The binder covers a surface of a DUF2787 domain-containing protein from Oceanospirillaceae that is made of a helical face, the strands beside it and several loops. Aromatic side chains are plentiful there, mixed with polar and charged ones.

The target sequence: MTIKTKTTAFPVGEKLVKALVSALSEAGDYPHRSVTINFRDPDYSAERGGYRPVEIRISDIGEITYITEFTYFGQGAYAELAKATDFDFGERIYSNEYRSYPITDRGVEEFYRLWESNFCAYIEMGVFKVQISAEEFA

The starting design, a 74-residue minibinder: MKLRVFKVKVETPDGRRFTLPLIVFDDDDEPKGSLSPSPGVVKLPPGSDDLDDLREYAKKMLPPGVKVLDIEEA

Co-folded model of the target and the binder:
Amino acid sequence: MTIKTKTTAFPVGEKLVKALVSALSEAGDYPHRSVTINFRDPDYSAERGGYRPVEIRISDIGEITYITEFTYFGQGAYAELAKATDFDFGERIYSNEYRSYPITDRGVEEFYRLWESNFCAYIEMGVFKVQISAEEFA
Amino acid sequence: MKLRVFKVKVETPDGRRFTLPLIVFDDDDEPKGSLSPSPGVVKLPPGSDDLDDLREYAKKMLPPGVKVLDIEEA
Repeated sequence: MTIKTKTTAFPVGEKLVKALVSALSEAGDYPHRSVTINFRDPDYSAERGGYRPVEIRISDIGEITYITEFTYFGQGAYAELAKATDFDFGERIYSNEYRSYPITDRGVEEFYRLWESNFCAYIEMGVFKVQISAEEFA
Repeated sequence: MKLRVFKVKVETPDGRRFTLPLIVFDDDDEPKGSLSPSPGVVKLPPGSDDLDDLREYAKKMLPPGVKVLDIEEA
């Protein structure tokens, strides 16, 4: 599967694309299917923190349609995972925990570049377990 | 309402260095900050766009053993 660096807004980095291709090839072949890649730190918790879960969706033509980071909201046993950071290239919206902005807002691209660099470093550190699901009820 | 991004330079206990994005929502009544890999989103004091205040916030919110080396607006 070929994954494109081009998006509907700013390009994603080649390092990220290589990591996504590697994750997909380890899980098998998904021709002509949308896939969702989930990165999870098994030690991440509301109490200890850790590396926040990330979900990335890739269309059947290799376009990244969204990148979402989750965080815990609430306290203790009642803490729940919810979207913390969302780069929605399909709708062209960036969202954080409280607000949405056009994905073309100046601060959004600057934030994304830093975020992506760190996420790629975390992948290289091996902090995540990776799970893949296919859109069409695979 | 204004979104601001700050670069927080850190060093982990194993000596690795990162530049973490701190995103701050300029809400006059309830400014909020989000800084990964903290456990969540935290309320900031009013006027939290001052770098010294954000540095102290980062020190509180980052995992133990992580040093804050520097902070600047992106």

At the outset, the binder's first two strands lie across the target's Tyr94, Phe111 and Leu114, reaching Tyr98 and Arg99 at one end and Tyr122 and Met125 at the other. A binder loop runs past the target's Arg52. All structures and binding outcomes here are computational predictions, and none has been measured.

The first mutant carries Thr19→His, and computed binding stays about level. This residue, on the binder's second strand, hydrogen-bonds to the target's Asn118 through its backbone, which histidine does just as well. The starting design remains the current lead.

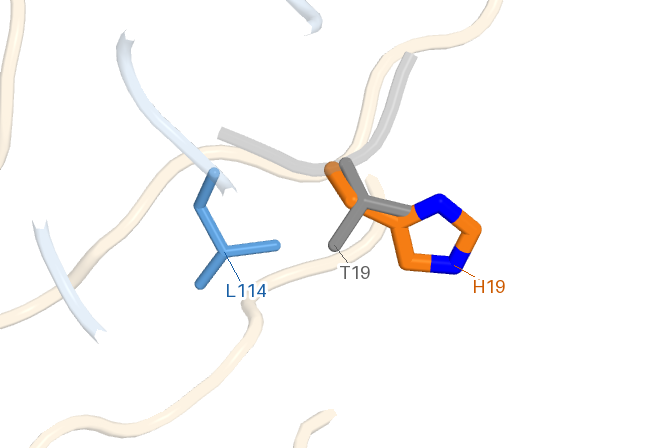
Thr19→His near the target's Leu114, with the old side chain gray, the new one orange and target residues blue. Here and below, any dashes link polar atoms that lie close in one sampled model; the description keeps to bonds found in a majority of the models.

With Phe25→Lys and Pro39→Arg together, computed binding goes down. Phe25, on the second strand, rests against the target's Asn96 and Tyr98, while Pro39, in the loop, only grazes its Arg52, Thr71 and Tyr72. The mutant cannot be placed reliably. Losing an aromatic contact or bringing a positive charge near Arg52 could each be responsible.

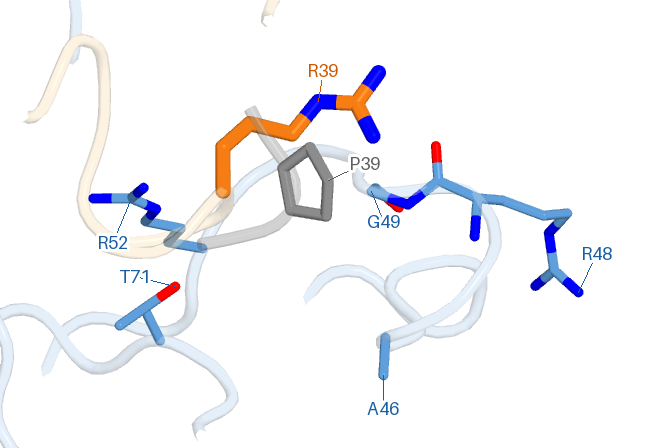
Pro39→Arg overlaid on the earlier pose, near the target's Arg48, Arg52 and Thr71.

Pairing Thr19→Val with Val41→Phe sends computed binding up. Val19 keeps the backbone bond to the target's Asn118 and adds a nonpolar contact with Leu114. In the binder's loop, Val41 lay against the target's Glu97 and Tyr98, whereas the larger ring meets Ala84, Asn96 and Tyr98. Both changes plausibly bury more hydrophobic surface, though their shares cannot be separated. This becomes the current lead.

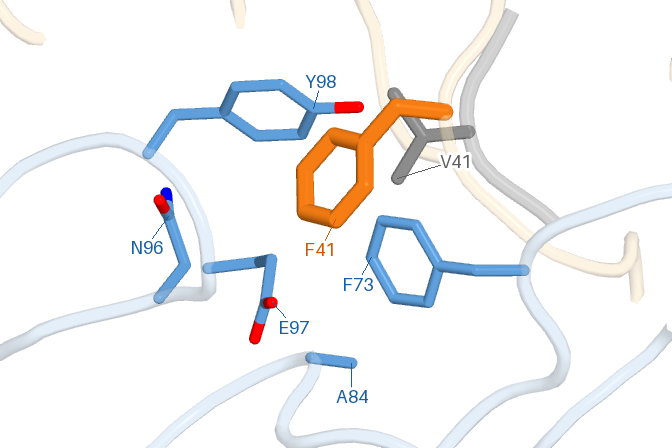
Val41→Phe among the target's Ala84, Asn96, Glu97 and Tyr98.

Phe25→Glu with Leu35→Asn brings a steep fall in computed binding. In the current lead Phe25 sits against the target's Tyr98 and Arg99, and Leu35, on the third strand, just brushes Arg52. No dependable pose emerges. A carboxylate is probably a poor substitute for a ring beside Tyr98, even with an arginine nearby, but losing the leucine might also unsettle the binder's fold.

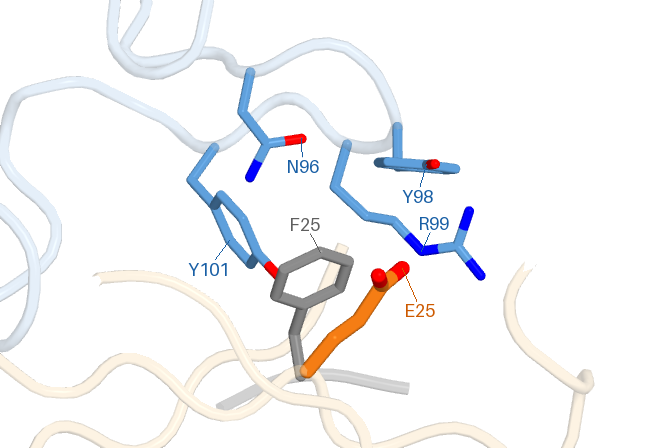
Phe25→Glu overlaid on the earlier pose, beside the target's Asn96, Tyr98, Arg99 and Tyr101.

For Thr12→His plus Ser38→Gln, computed binding rises. Position 12, on the first strand, has no lasting contact with the target in either form, and loop residue 38 keeps its backbone hydrogen bond to the target's Arg52. Glutamine has more reach, but the contacts do not explain the gain. Both changes are carried forward in the current lead.

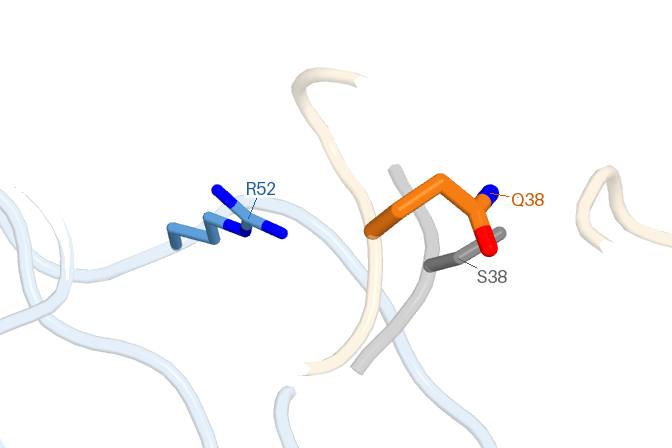
Ser38→Gln next to the target's Arg52.

Combining Pro21→Asp and Asp26→His drives computed binding sharply down. Pro21, on the second strand, sits on the target's Phe111 and Leu114. Aspartate keeps Leu114 and makes a backbone bond to Asn118, but gives up Phe111, while His26 loses the backbone bond that Asp26 made to the target's Arg99. The binder shifts, and its Leu3 leaves the target's Tyr101 and Gly107. A charge on this hydrophobic patch is a likely cause, though not an isolated one.

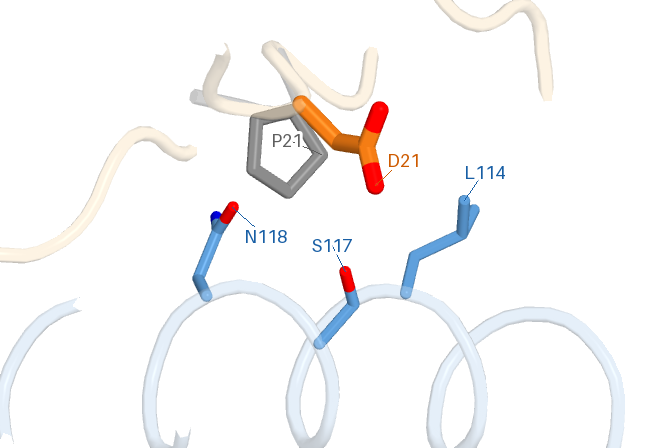
Pro21→Asp near the target's Leu114, Ser117 and Asn118, with the old binder overlaid on the new pose.

When Pro21→Val comes with Pro39→Tyr, computed binding drops heavily. The model gives no trustworthy placement to compare with Pro21's fit on the target's Phe111 and Leu114, or Pro39's light touch near Arg52. Valine is nonpolar too, so hydrophobicity may not be enough at 21. Both changes also remove a ring that restrains the backbone.

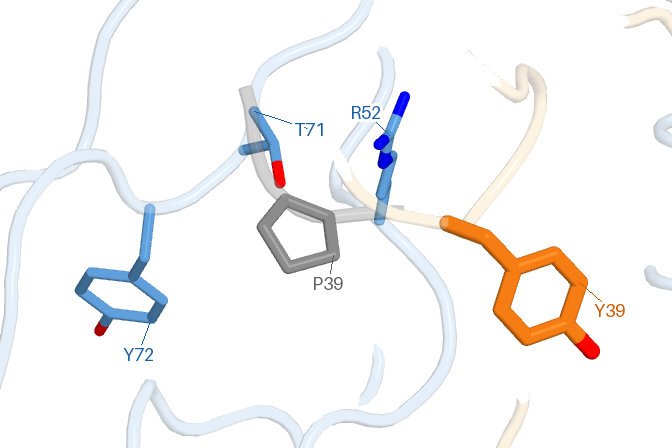
Pro39→Tyr overlaid on the earlier pose, near the target's Arg52, Thr71 and Tyr72.

Pro39→Ser, on its own, lowers computed binding. Serine gains a backbone hydrogen bond to the target's Arg52, where proline made only glancing contact with Arg52, Thr71 and Tyr72. Since the extra bond does not pay off, proline's value probably lies in holding the loop's shape.

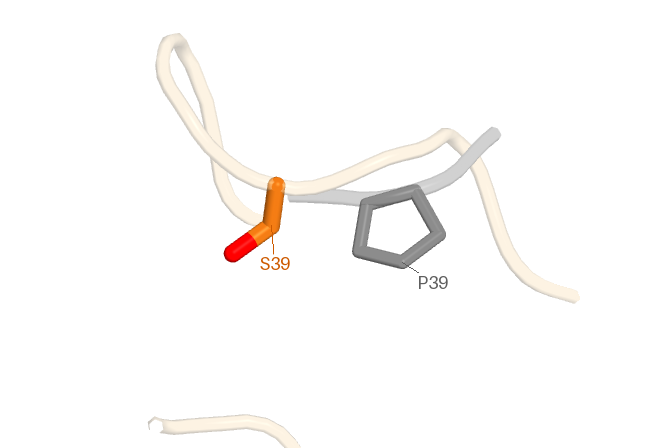
Pro39→Ser, with the old binder overlaid on the new pose.

The mutant with Leu3→Gly and Asp27→Glu shows a large decline in computed binding. Leu3, on the first strand, fits against the target's Tyr94, Tyr101 and Gly107, and the loop residue Asp27 leans on Tyr98. The mutant's position is uncertain. Glycine removes a hydrophobic side chain and tends to destabilize strands, making it a likelier culprit than the lengthened acid.

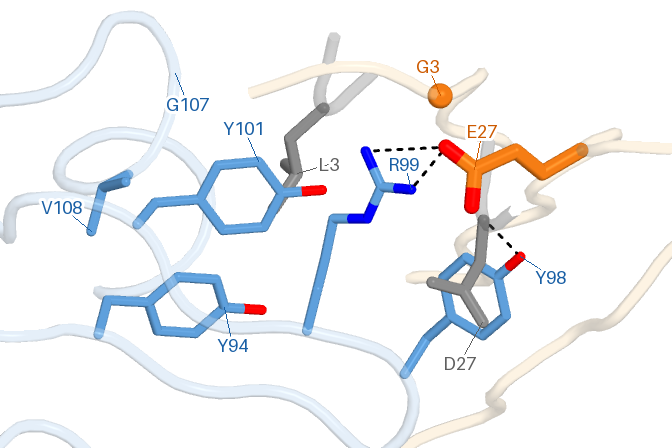
Leu3→Gly and Asp27→Glu with the target's Tyr94, Tyr98, Arg99, Tyr101 and Gly107.

Leu3→Ile and Phe25→Leu together take computed binding far down. Ile3 still reaches the target's Tyr94 and Tyr101 but not Gly107, and Leu25 keeps Tyr98 while trading Arg99 for Tyr101. The binder's Val19 also loses the target's Leu114. Both replacements are hydrophobic, which suggests that exact shape matters at one or both sites.

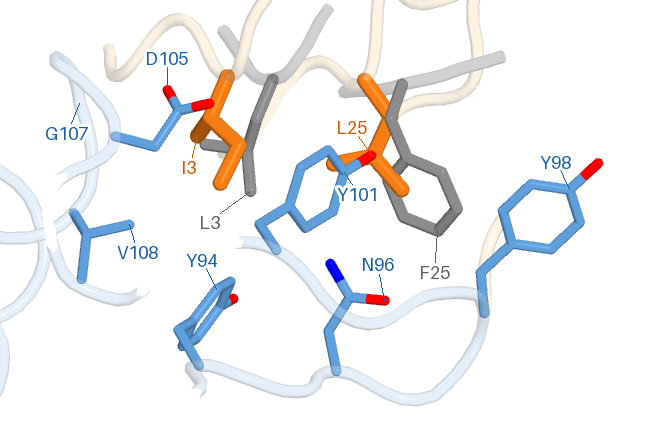
Leu3→Ile and Phe25→Leu among the target's Tyr94, Tyr98, Tyr101 and Gly107.

With Lys7→Val and Pro37→Glu, computed binding falls a long way. Lys7, on the first strand, lies against the target's Leu114, presumably through its long aliphatic stem, and Pro37, in the loop, skims Arg52 and Tyr122. Valine may be too short, or glutamate unwelcome in the loop, but without a credible pose the question stays open.

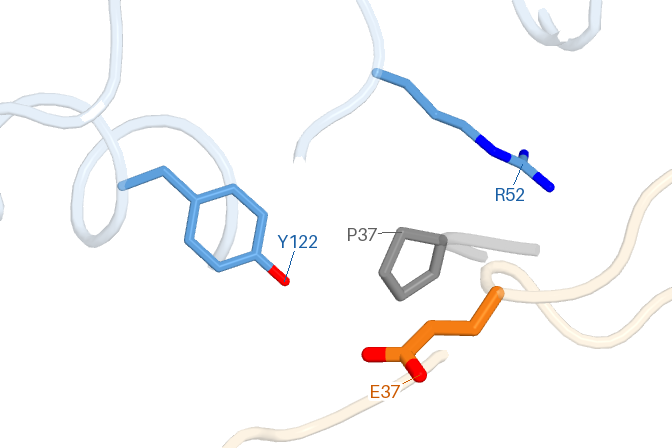
Pro37→Glu near the target's Arg52 and Tyr122.

Making Arg16→Gln alongside Ala74→Leu reduces computed binding. Arg16, on the second strand, rests on the target's Met125, a contact the shorter glutamine does not hold. The C-terminal residue touches the target's Glu110 either way. The binder's Ser36 gains a hydrogen bond to the target's Glu69 and its Pro37 meets Tyr51 and Tyr122, but Leu3 and Val5 both leave the target's Gly107. The losses along the strands seem to outweigh the loop's gains.

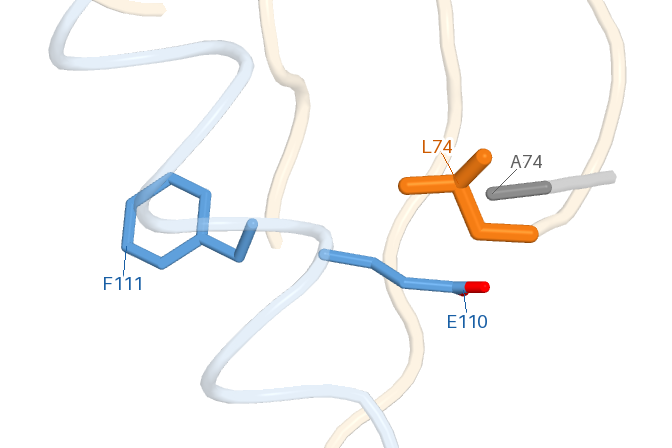
Ala74→Leu beside the target's Glu110 and Phe111.

Under Val19→Gln and Phe41→Gln, computed binding goes down. Gln19 retains the backbone bond to the target's Asn118 but drops Leu114. Gln41 leaves the target's Asn96 and Tyr98 to hydrogen-bond with Glu97. An exposed polar bond competes with water, so it plausibly returns less than the nonpolar contacts given up.

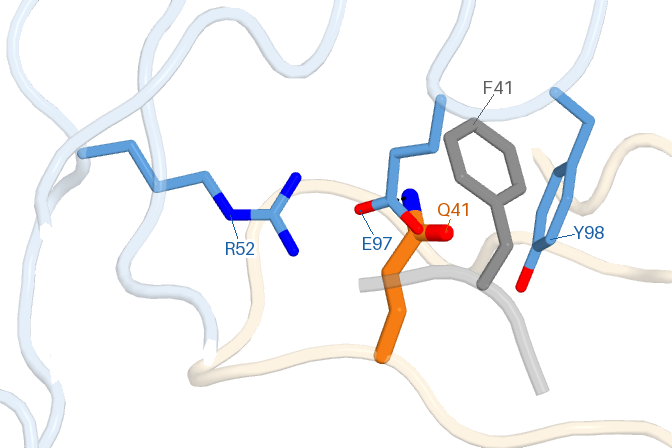
Phe41→Gln near the target's Arg52, Glu97 and Tyr98, with the old binder overlaid on the new pose.

Phe18→Ala with Pro39→Phe weakens computed binding. Phe18, on the second strand, covers the target's Tyr122 and Met125, whereas alanine scarcely reaches Asn118. Phe39 makes the same backbone bond to the target's Arg52 that serine did. Both the missing aromatic contact and the missing proline may contribute.

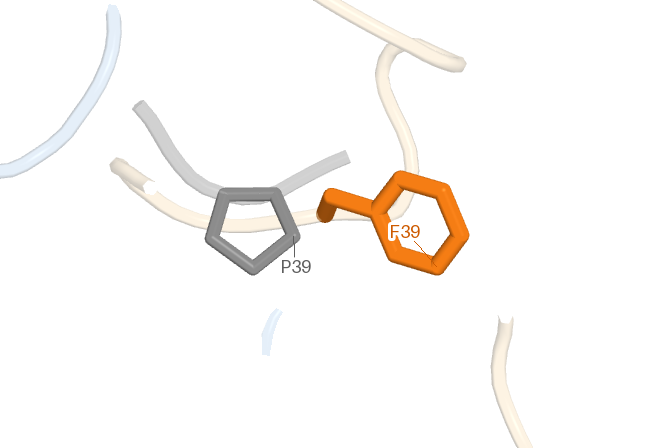
Pro39→Phe, with the old binder overlaid on the new pose.

Phe41→Ile and Leu54→Pro push computed binding steeply down. Isoleucine fails to keep the ring's contacts with the target's Asn96 and Tyr98. Position 54 has no persistent target contact before or after, but it lies in the binder's helix, which proline is likely to disrupt. The damage could be to interface, fold or both.

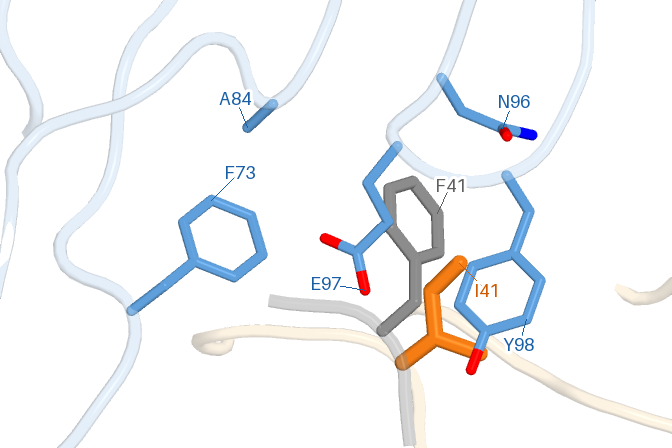
Phe41→Ile with the target's Ala84, Asn96, Glu97 and Tyr98.

The single change Ser34→Pro cuts computed binding severely. Neither residue has a stable contact with the target, yet the binder shifts, with its Gln38 now lying against the target's Arg52. Position 34 is on the third strand, and proline lacks the amide hydrogen used in strand pairing, so a distorted scaffold is a reasonable inference.

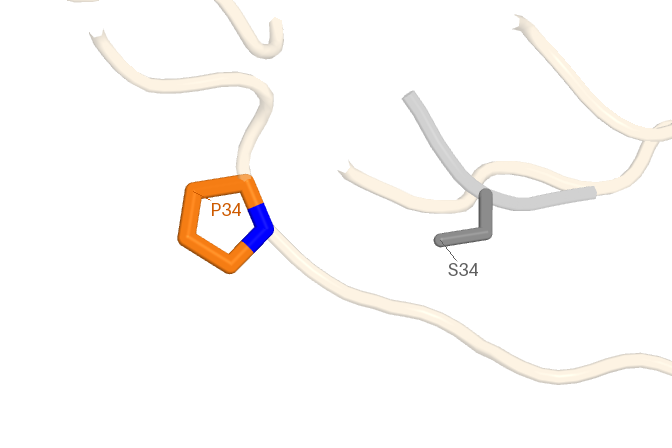
Ser34→Pro, with the old binder overlaid on the new pose.

For Asp27→Val and Ala74→Lys, computed binding declines. Valine keeps the contact with the target's Tyr98 but cannot form the salt bridge to Arg99 that Asp27 makes in the starting design. Lys74 has only marginal contact with the target's Glu110, where alanine sat snugly, so the opposite charges apparently offer little.

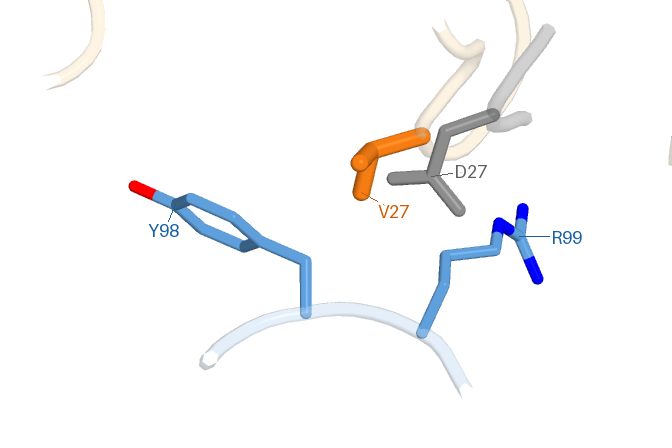
Asp27→Val next to the target's Tyr98 and Arg99.

With Pro37→Tyr alone, computed binding goes up. Proline skimmed the target's Arg52 and Tyr122, and tyrosine makes no consistent target contact itself. The neighboring Gln38, however, now lies against the target's Tyr51 and Arg52 and hydrogen-bonds to the Arg52 backbone. The benefit appears indirect, perhaps because the loop can settle differently. This mutant becomes the current lead.

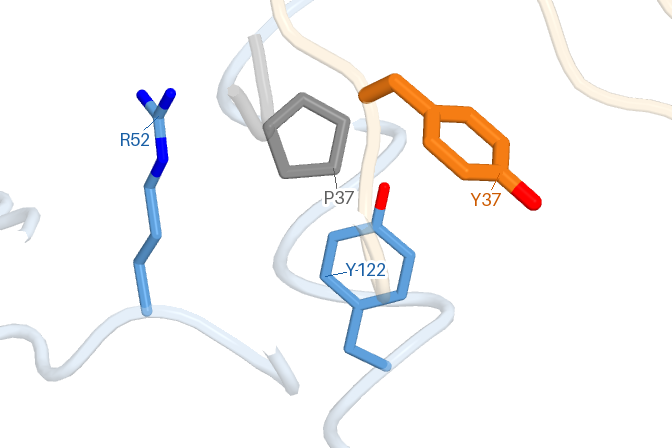
Pro37→Tyr near the target's Arg52 and Tyr122.

That design is the best overall, with computed binding far above the start and a confidently predicted interface. It carries Thr12→His, Thr19→Val, Pro37→Tyr, Ser38→Gln and Val41→Phe.

Its sequence: MKLRVFKVKVEHPDGRRFVLPLIVFDDDDEPKGSLSYQPGFVKLPPGSDDLDDLREYAKKMLPPGVKVLDIEEA

In this model the binder's loop is closely engaged. Gln38 also touches the target's Tyr122 and hydrogen-bonds to Glu69, while Pro39 lies against Gly50 and Tyr51, with a backbone bond to Gly50. Phe41 now sits among the target's Tyr44, Ala46, Gly49 and Tyr72, so its partners depend on the design around it.

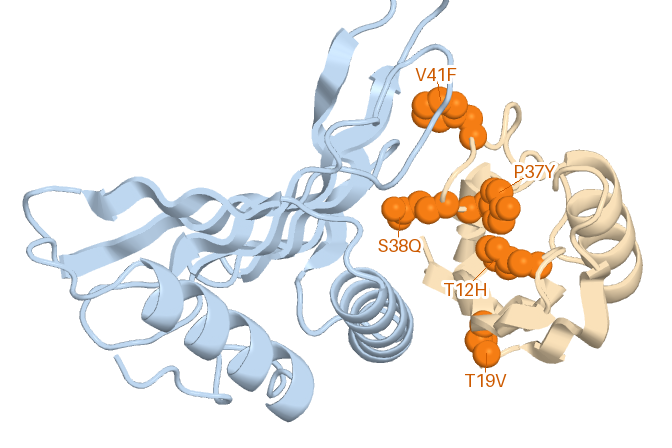
The final complex, with the target pale blue, the binder pale orange and side chains that differ from the start as orange spheres.

For this target, the predictions favor well-fitted nonpolar side chains on the binder's strands, though most evidence comes from paired changes. That means leucine at 3 against the target's Tyr94, Tyr101 and Gly107, proline at 21 on Phe111 and Leu114, and valine at 19 beside Leu114, its backbone bonded to Asn118. They favor phenylalanine at binder positions 18 and 25, against the target's Tyr122 and Tyr98 respectively. Around the rim, long side chains at 7 and 16 reach the target's Leu114 and Met125, aspartate at 27 pairs with Arg99, and a small residue at 74 suffices beside Glu110. In the binder's loop, the preferred set is Tyr37, Gln38, Pro39 and Phe41. The predictions argue against charges at 21 or 25, shrinking the hydrophobic anchors or trading them for exposed hydrogen bonds, replacing Pro39, and introducing proline into the binder's third strand or, less certainly, its helix.